Interviewer: One arginine stands out at this site, a lone positive charge on a surface of strands and serine-rich loops. It belongs to a bacterial CARDB domain-containing protein, possibly represented here by a single domain, and the binder is a nanobody.

The target sequence is MASGILGQSAPSASSNTTVYTVPSSILAVVNVMVINRSGSNPVNVRIALSGSSSPSTTEWIEYDVTVPPKGVVERTGMALQAGKRVVVYMSTGDTSVTVTGLEQSA

The starting nanobody is QVQLVESGGGLVQAGGSLRLSCAASRSVSNIILVGWYRQAPGKQRELVADIASDDSTKYADSVKGRFTIARDNAKNTAYLQMNSLKPEDTAVYYCNADIREGYTEDLWGQGTQVTVSS

This is the structural model for those sequences.
């Protein structure tokens, strides 16, 4: 079992990136933080909780939310069962994504 | 750095079978999920099947009963057996693995073309 940083990425623009996948026999409670490192450009951010790296329409919990330069978006306290993924999409390449949390046996 | 290498694609007539392989370049003890996605021209990449470290499996509805995913940990290889192939199965098939080496790493193969002729 792990706690602390569970996944971290600087995603490429315009593609889906899986930042964290819940292992077998684990229940995870996670927080997702996205920061926009750009000093001048906003970014459109999508976040999905999905069993797939190609999320269905219903799995997006943020969809093209605009994060201003130097801004942040967080989603916290999300319980995910084994096999679920945190998947992100960014309109620019100037973001950092961190997934923190706690994994426990399920 | 772990690399995924796909093989087994090709041209086959409708009703035929193919077996795709996805081999890791070295042993990986912390595999979370291994699976196959496919992408037809002009379409989004979609999950076909995956298998978790406890051998539980998930399949797209369009392939249930026809495709079987399996893995052989001793060979660091996952397999997709594709039976009763249809022209609609024509796509580039990508191997995907999520592994934990420190943090989660999300790995993709180069893709292998599967073409099913009518």
């Amino acid at each position: 079992m792990a706690s602390g940083i569970l996944g971290q990425s600087a995603p490429s623009a315009s593609s889906n990136t899986t930042v964290y996948t819940v292992p077998s026999s684990i229940l995870a409670v996670v927080n997702v933080m996205v920061i926009n490192r750009s000093g001048s450009n906003p970014v459109n951010v999508r976040i999905a909780l999905s069993g797939s790296s190609s999320p269905s329409t219903t799995e997006w919990i943020e969809y093209d939310v605009t994060v201003p330069p130097k801004g942040v978006v967080e989603r916290t306290g999300m319980a995910l069962q084994a096999g679920k993924r945190v998947v992100v999409y960014m309109s620019t390449g100037d973001t950092s994504v961190t997934v923190t949390g706690l994994e426990q046996s399920a | 750095q772990v690399q995924l290498v796909e093989s087994g694609g090709g041209l086959v007539q409708a009703g035929g079978s193919l077996r795709l392989s996805c081999a890791a370049s070295r042993s990986v003890s912390n595999i979370i999920l291994v699976g196959w996605y496919r992408q037809a021209p002009g379409k989004q990449r979609e999950l076909v099947a995956d298998i978790a470290s406890d051998d539980s499996t998930k399949y797209a509805d369009s392939v249930k009963g026809r495709f079987t995913i399996a893995r052989d940990n001793a060979k660091n290889t996952a397999y997709l057996q594709m039976n009763s192939l249809k022209p609609e199965d024509t796509a580039v098939y990508y191997c995907n693995a999520d592994i934990r080496e420190g943090y989660t790493e999300d790995l993709w193969g180069q893709g292998t073309q599967v073409t099913v002729s009518s």

How should we read the comparisons?

Designer: Both the structures and the binding outcomes are predictions, with no affinity measurements behind them. Each nanobody mutant is compared with the parent, the best design so far. Numbering runs sequentially along each chain, with no antibody scheme, and that arginine is the target's Arg85.

Interviewer: Take Thr104Gln, in CDR3. The threonine packs against the target's Tyr20.

Designer: Predicted affinity is lower, so the threonine stays. The mutant has no reliable pose, which leaves the cause open.

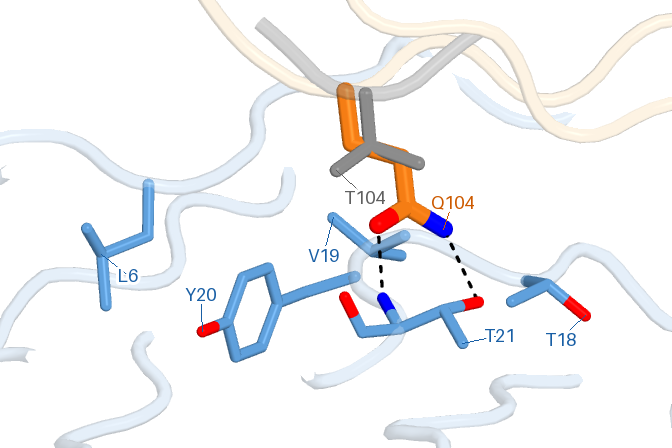
Thr104Gln near target Tyr20 and Thr21, with the old side chain gray, the new one orange and target residues blue. Here and below, any dashes link polar atoms that lie close in one sampled model; a bond that most other predictions lack is treated as absent in the text.

Interviewer: What about Asp106Leu, also in CDR3, where the aspartate rests on the target's Thr18?

Designer: It is predicted to bind more weakly, and its placement is uncertain. Leucine is similar in size but nonpolar, so this spot may prefer a polar group.

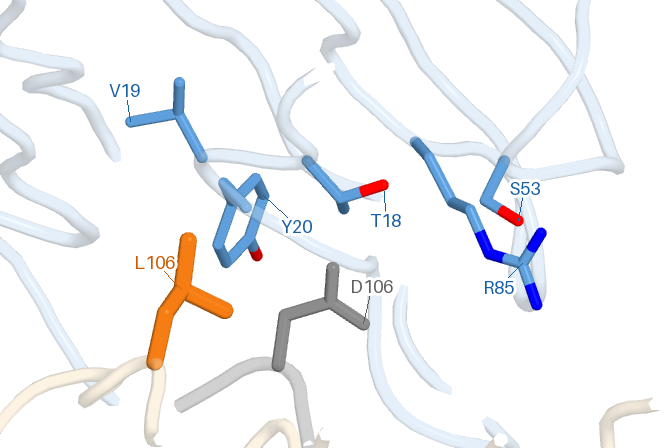
Asp106Leu with target Thr18, Ser53 and Arg85.

Interviewer: In CDR1, Ile32 packs against target Thr21 and Pro23. How does Ile32Trp fare?

Designer: It is inferior by the score. No dependable pose emerges, though the indole ring is plausibly too bulky here.

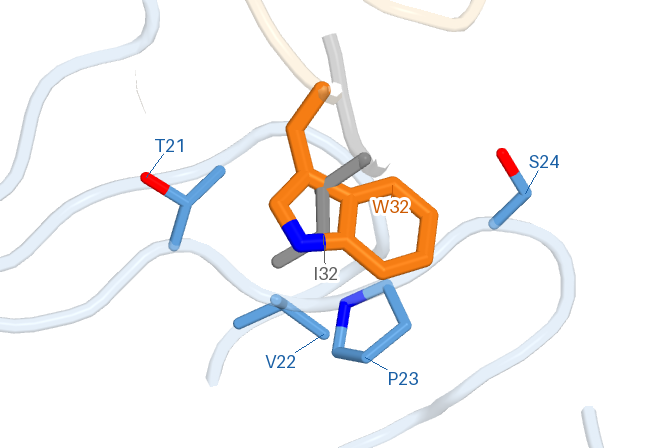
Ile32Trp beside target Thr21 through Ser24.

Interviewer: Asp98, in CDR3, packs on and hydrogen-bonds to the target's Thr21, and forms a salt bridge with its Arg85. What does Asp98Ser do?

Designer: Predicted affinity is much higher, and this mutant becomes the parent. Serine keeps the Thr21 contacts and gives up the salt bridge. Meanwhile the binder's Asp106 pairs with Arg85, and its Thr104 hydrogen-bonds to the Thr21 backbone. A small neutral hydroxyl probably sits against Thr21 more easily than a carboxylate, which is costly to strip of water.

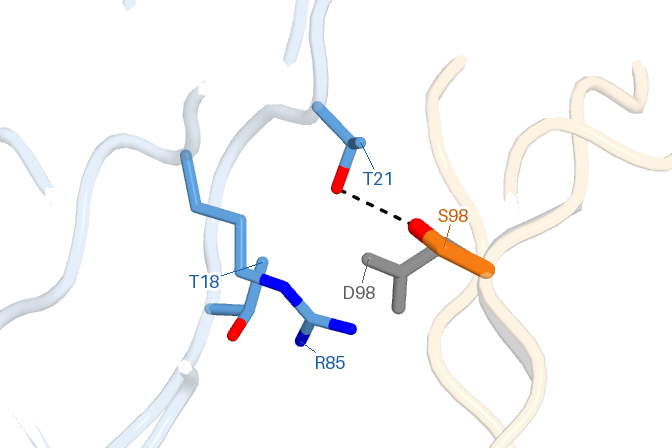
Asp98Ser with target Thr18, Thr21 and Arg85.

Interviewer: And Ile32Val, at that contact with target Thr21 and Pro23?

Designer: The edit is predicted to be tolerated, with no real change, and the parent keeps isoleucine. Valine touches both residues, so isoleucine's extra carbon seems dispensable.

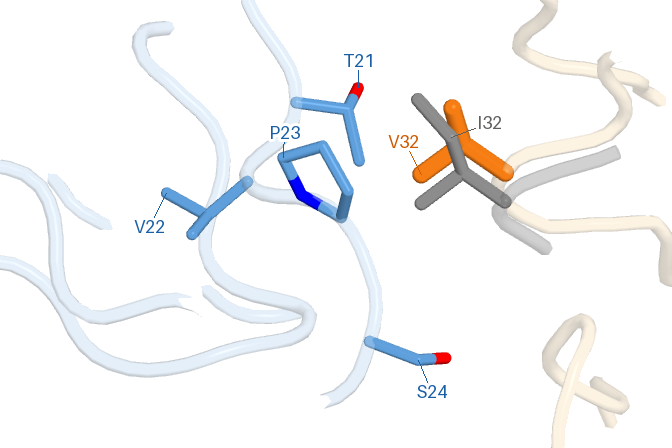
Ile32Val beside target Thr21, Val22 and Pro23.

Interviewer: Asn96, at the base of CDR3, hydrogen-bonds to the target's Arg85. What happens with Asn96Met?

Designer: The mutant is predicted to bind far more weakly and cannot be placed with confidence. Methionine lacks the amide oxygen that can accept a hydrogen bond from arginine, a likely reason.

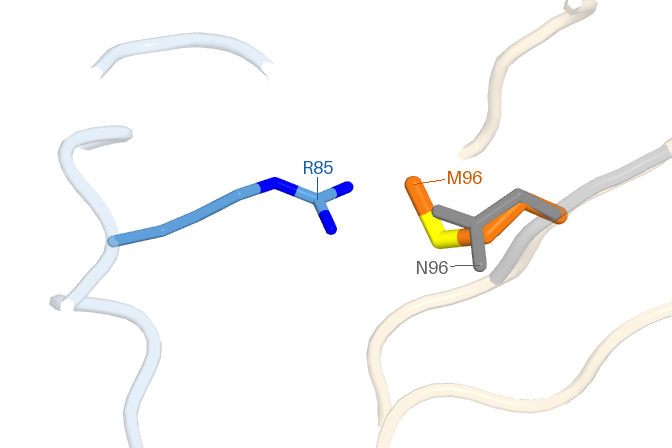
Asn96Met laid onto the parent's pose, with target Arg85.

Interviewer: In CDR2, Ala52 only grazes the target's Ser24. How about Ala52Leu?

Designer: That is predicted to be advantageous, and it joins Ser98 in the parent. Leucine reaches the target's Ala82 and Gly83. With little or no side chain, those residues presumably leave room for a larger nonpolar group to settle against them.

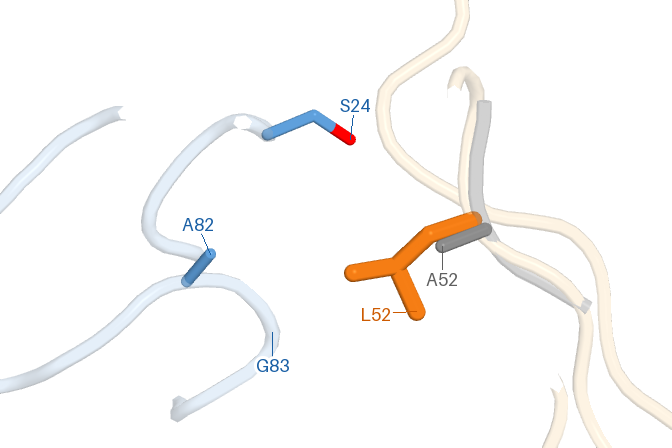
Ala52Leu with target Ser24, Ala82 and Gly83.

Interviewer: Consider Thr104Gln in this parent, where the threonine packs on target Tyr20 and hydrogen-bonds to the Thr21 backbone.

Designer: Here the mutant is predicted to bind more tightly, and the edit is carried forward. Glutamine preserves those contacts and adds packing on Thr21. The binder's Tyr37 picks up a hydrogen bond to target Arg85, while its Tyr103 leaves target Gly7 and Gln8. The same edit ranks lower in the starting design, so its value depends on context. Ser98, Leu52 or both may position the binder so that the longer side chain fits.

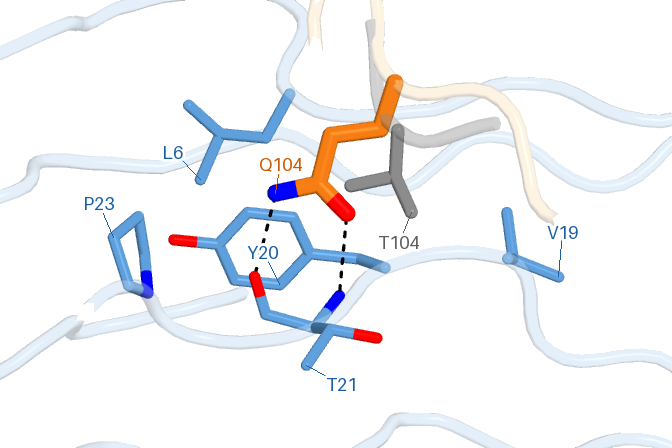
Thr104Gln with target Tyr20, Thr21 and Pro23.

Interviewer: What does Asn96Leu do, in place of the asparagine that hydrogen-bonds to target Arg85?

Designer: It is predicted to be severely damaging, and the pose is unresolved. Leucine roughly matches asparagine in shape, which points to the missing polar group more than to size.

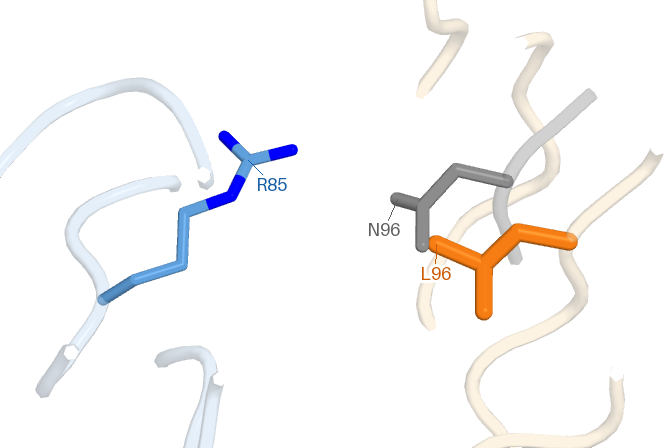
Asn96Leu next to target Arg85.

Interviewer: Ile32Met puts a flexible chain where isoleucine meets target Thr21 and Pro23. What follows?

Designer: Predicted affinity is far lower. Methionine holds Pro23 but loses Thr21. The binder's Leu52 also slips off target Gly83, although its Gln104 gains a hydrogen bond to Thr21. Being nonpolar is apparently not enough, and the branch close to the backbone in isoleucine and valine may be what fits.

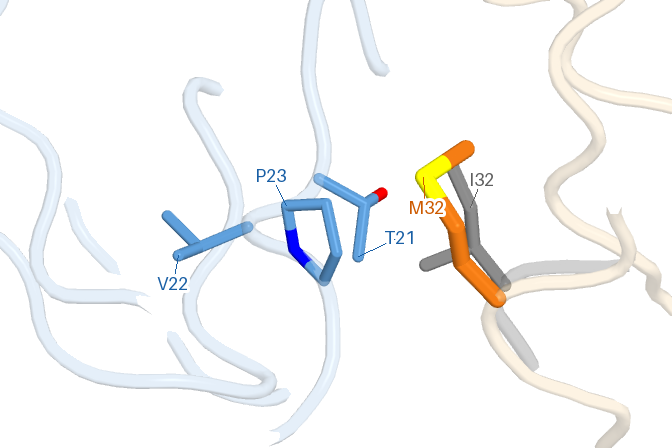
Ile32Met beside target Thr21, Val22 and Pro23.

Interviewer: The binder's Ser53, in CDR2, hydrogen-bonds to target Ser24 through both backbone and side chain. How does Ser53Pro compare?

Designer: It is far inferior by the score, with no trustworthy pose. Proline has neither a hydroxyl nor a backbone NH, and it restricts the loop's shape. Any of these could be responsible.

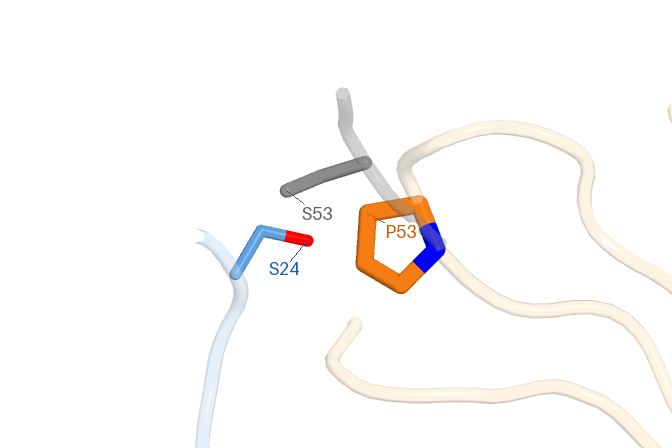
Ser53Pro next to target Ser24.

Interviewer: And Ile32Asn, exchanging the isoleucine on target Thr21 and Pro23 for an amide?

Designer: This mutant is predicted to bind much more weakly. Like methionine, asparagine keeps Pro23 and loses Thr21, and a new hydrogen bond from the binder's Gln104 to the target's Tyr20 backbone does not compensate. That strengthens the inference that position 32 needs to pack on both residues.

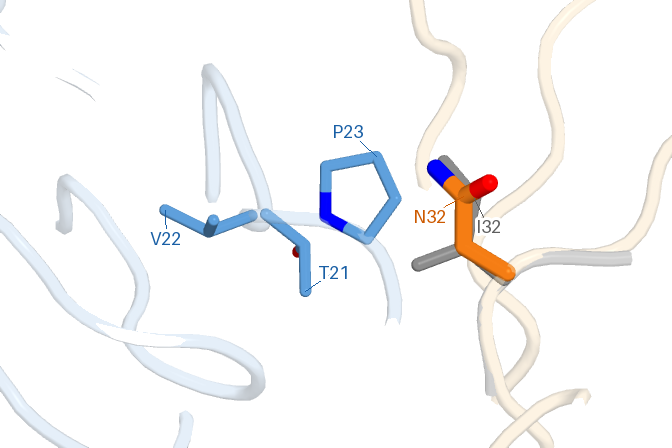
Ile32Asn beside target Thr21, Val22 and Pro23.

Interviewer: Lys58, in CDR2, hydrogen-bonds to the backbone of the target's Gly51. What about Lys58Asn?

Designer: Predicted affinity is much lower. Asparagine makes no lasting contact with the target. It can donate hydrogen bonds, but it is probably too short to reach, and it lacks lysine's charge.

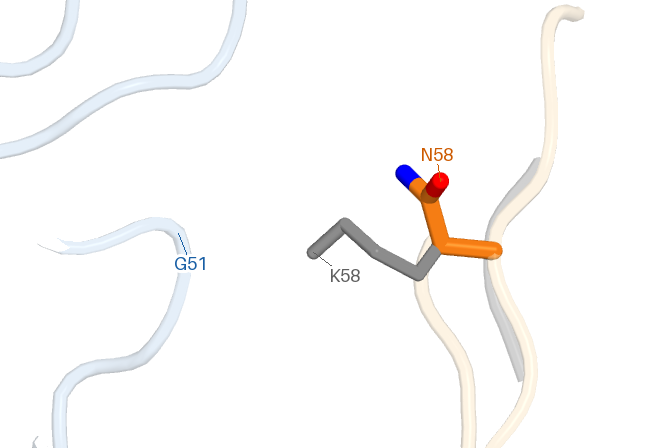
Lys58Asn near target Gly51.

Interviewer: Asp106 now packs on target Thr18 and forms a salt bridge with Arg85. What does Asp106Glu change?

Designer: It is about level by the score, so aspartate stays. Glutamate retains both contacts and adds hydrogen bonds to Thr18's side chain and backbone. The binder's Asp54 also gains a hydrogen bond to target Ser24, and its Gln104 pairs backbone to backbone with target Leu6. The contacts do not explain why these additions bring no gain.

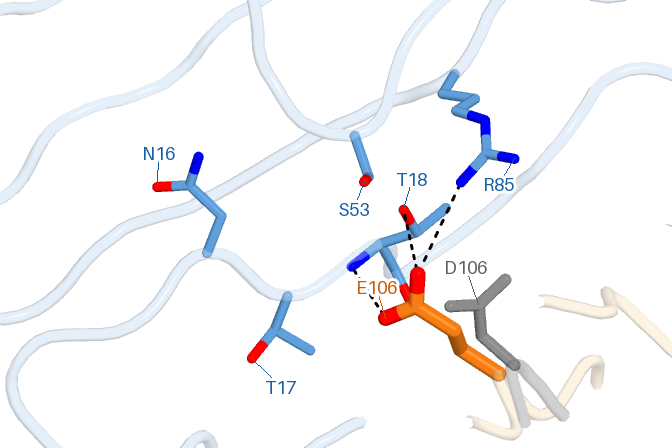
Asp106Glu with target Thr17, Thr18 and Arg85.

Interviewer: Asn96Ser puts a hydroxyl where the amide hydrogen-bonds to target Arg85. How does it do?

Designer: The edit is predicted to be damaging, though less so than methionine or leucine. Serine, likely too short, finds no stable contact with the target. The arginine's partners shift too: it loses the binder's Asp106, pairs with Asp50, touches Leu33 and lies near the like charge of Lys58. Asn96 may therefore help hold Arg85 in position.

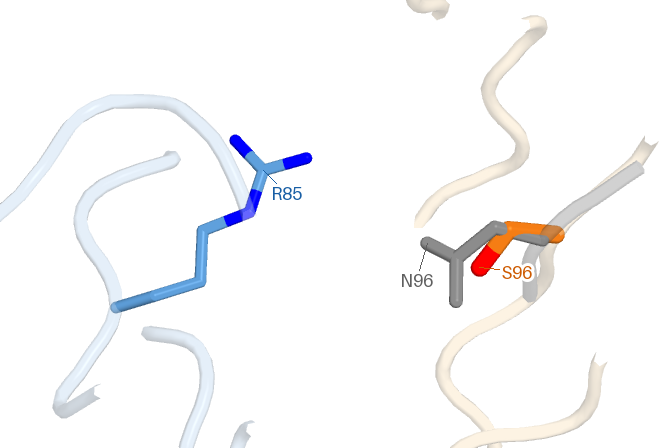
Asn96Ser next to target Arg85.

Interviewer: Ser98 packs on and hydrogen-bonds to target Thr21. What about Ser98Asp, restoring the original residue?

Designer: The mutant is inferior by the score, and serine stays. Aspartate keeps the Thr21 contacts and regains its salt bridge with target Arg85, while the binder's Gln104 adds a hydrogen bond to Thr21. Both directions of the swap thus favor serine, which suggests that the salt bridge does not repay the cost of placing a charge here.

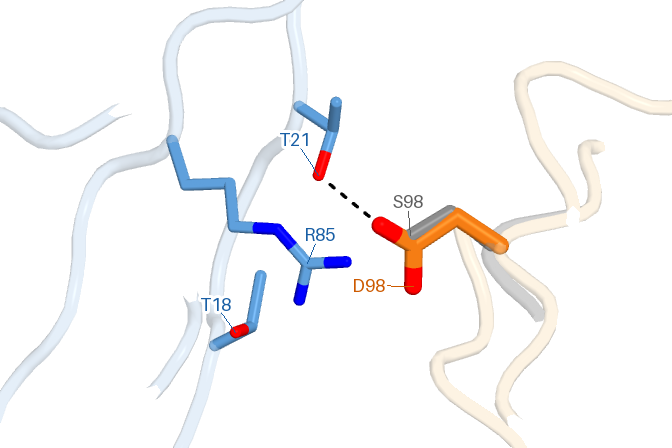
Ser98Asp with target Thr18, Thr21 and Arg85.

Interviewer: And Asp106Tyr, replacing the acid that touches target Thr18 and pairs with Arg85?

Designer: It is predicted to bind far more weakly. Tyrosine packs on target Thr18 and Val19 and hydrogen-bonds to Thr21, but it cannot form the salt bridge, and the binder's Asp50 pairs with Arg85 instead.

The framework contacts change as well. The binder's Tyr37 lets go of Arg85 and switches its hydrogen bond from the backbone of target Ser53 to the side chain. Its Arg45 loses a backbone hydrogen bond to target Ser54, while in CDR2 Asp54 gains a hydrogen bond to target Ser24. Lost charge and added bulk probably both contribute.

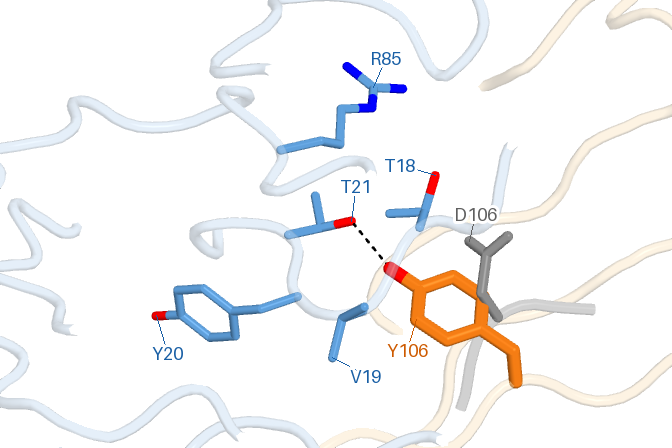
Asp106Tyr with target Thr18 through Thr21 and Arg85.

Interviewer: Which design comes out best overall?

Designer: The one carrying Ala52Leu, Asp98Ser and Thr104Gln. Its predicted affinity is far higher than that of the starting nanobody, and its interface is modelled with confidence.

Its sequence is QVQLVESGGGLVQAGGSLRLSCAASRSVSNIILVGWYRQAPGKQRELVADILSDDSTKYADSVKGRFTIARDNAKNTAYLQMNSLKPEDTAVYYCNASIREGYQEDLWGQGTQVTVSS

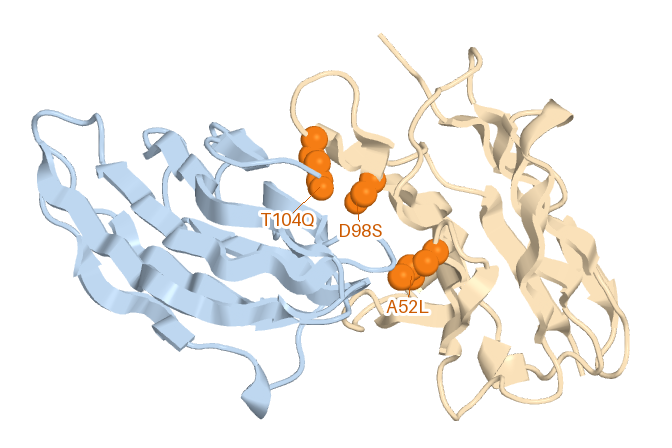
The whole final complex, with the target pale blue, the binder pale orange and the side chains that differ from the start shown as orange spheres.

Interviewer: What does this target want from a binder?

Designer: Around the target's Arg85, the predictions favor asparagine at binder position 96 and an acid of either length at 106, with Tyr37 contributing a hydrogen bond. Along the target's Tyr20, Thr21 and Pro23, they favor isoleucine or valine at 32, a neutral serine at 98 and, once Ser98 and Leu52 are present, glutamine at 104.

In CDR2 they favor leucine at 52 against target Ala82 and Gly83, serine at 53 for target Ser24, and the reach of lysine at 58 for the Gly51 backbone. The binder's framework contacts with target Ser52 through Ser54, and its Arg100 salt bridge with target Glu103, are also part of the modelled interface, though no edit probes them directly.

The predictions argue against bulky, unbranched or polar replacements at binder position 32, nonpolar or shorter ones at 96, proline at 53, a short side chain at 58, aspartate at 98, and leucine or tyrosine at 106. Throughout, they favor a side chain whose shape and charge suit its place over one that merely adds contacts.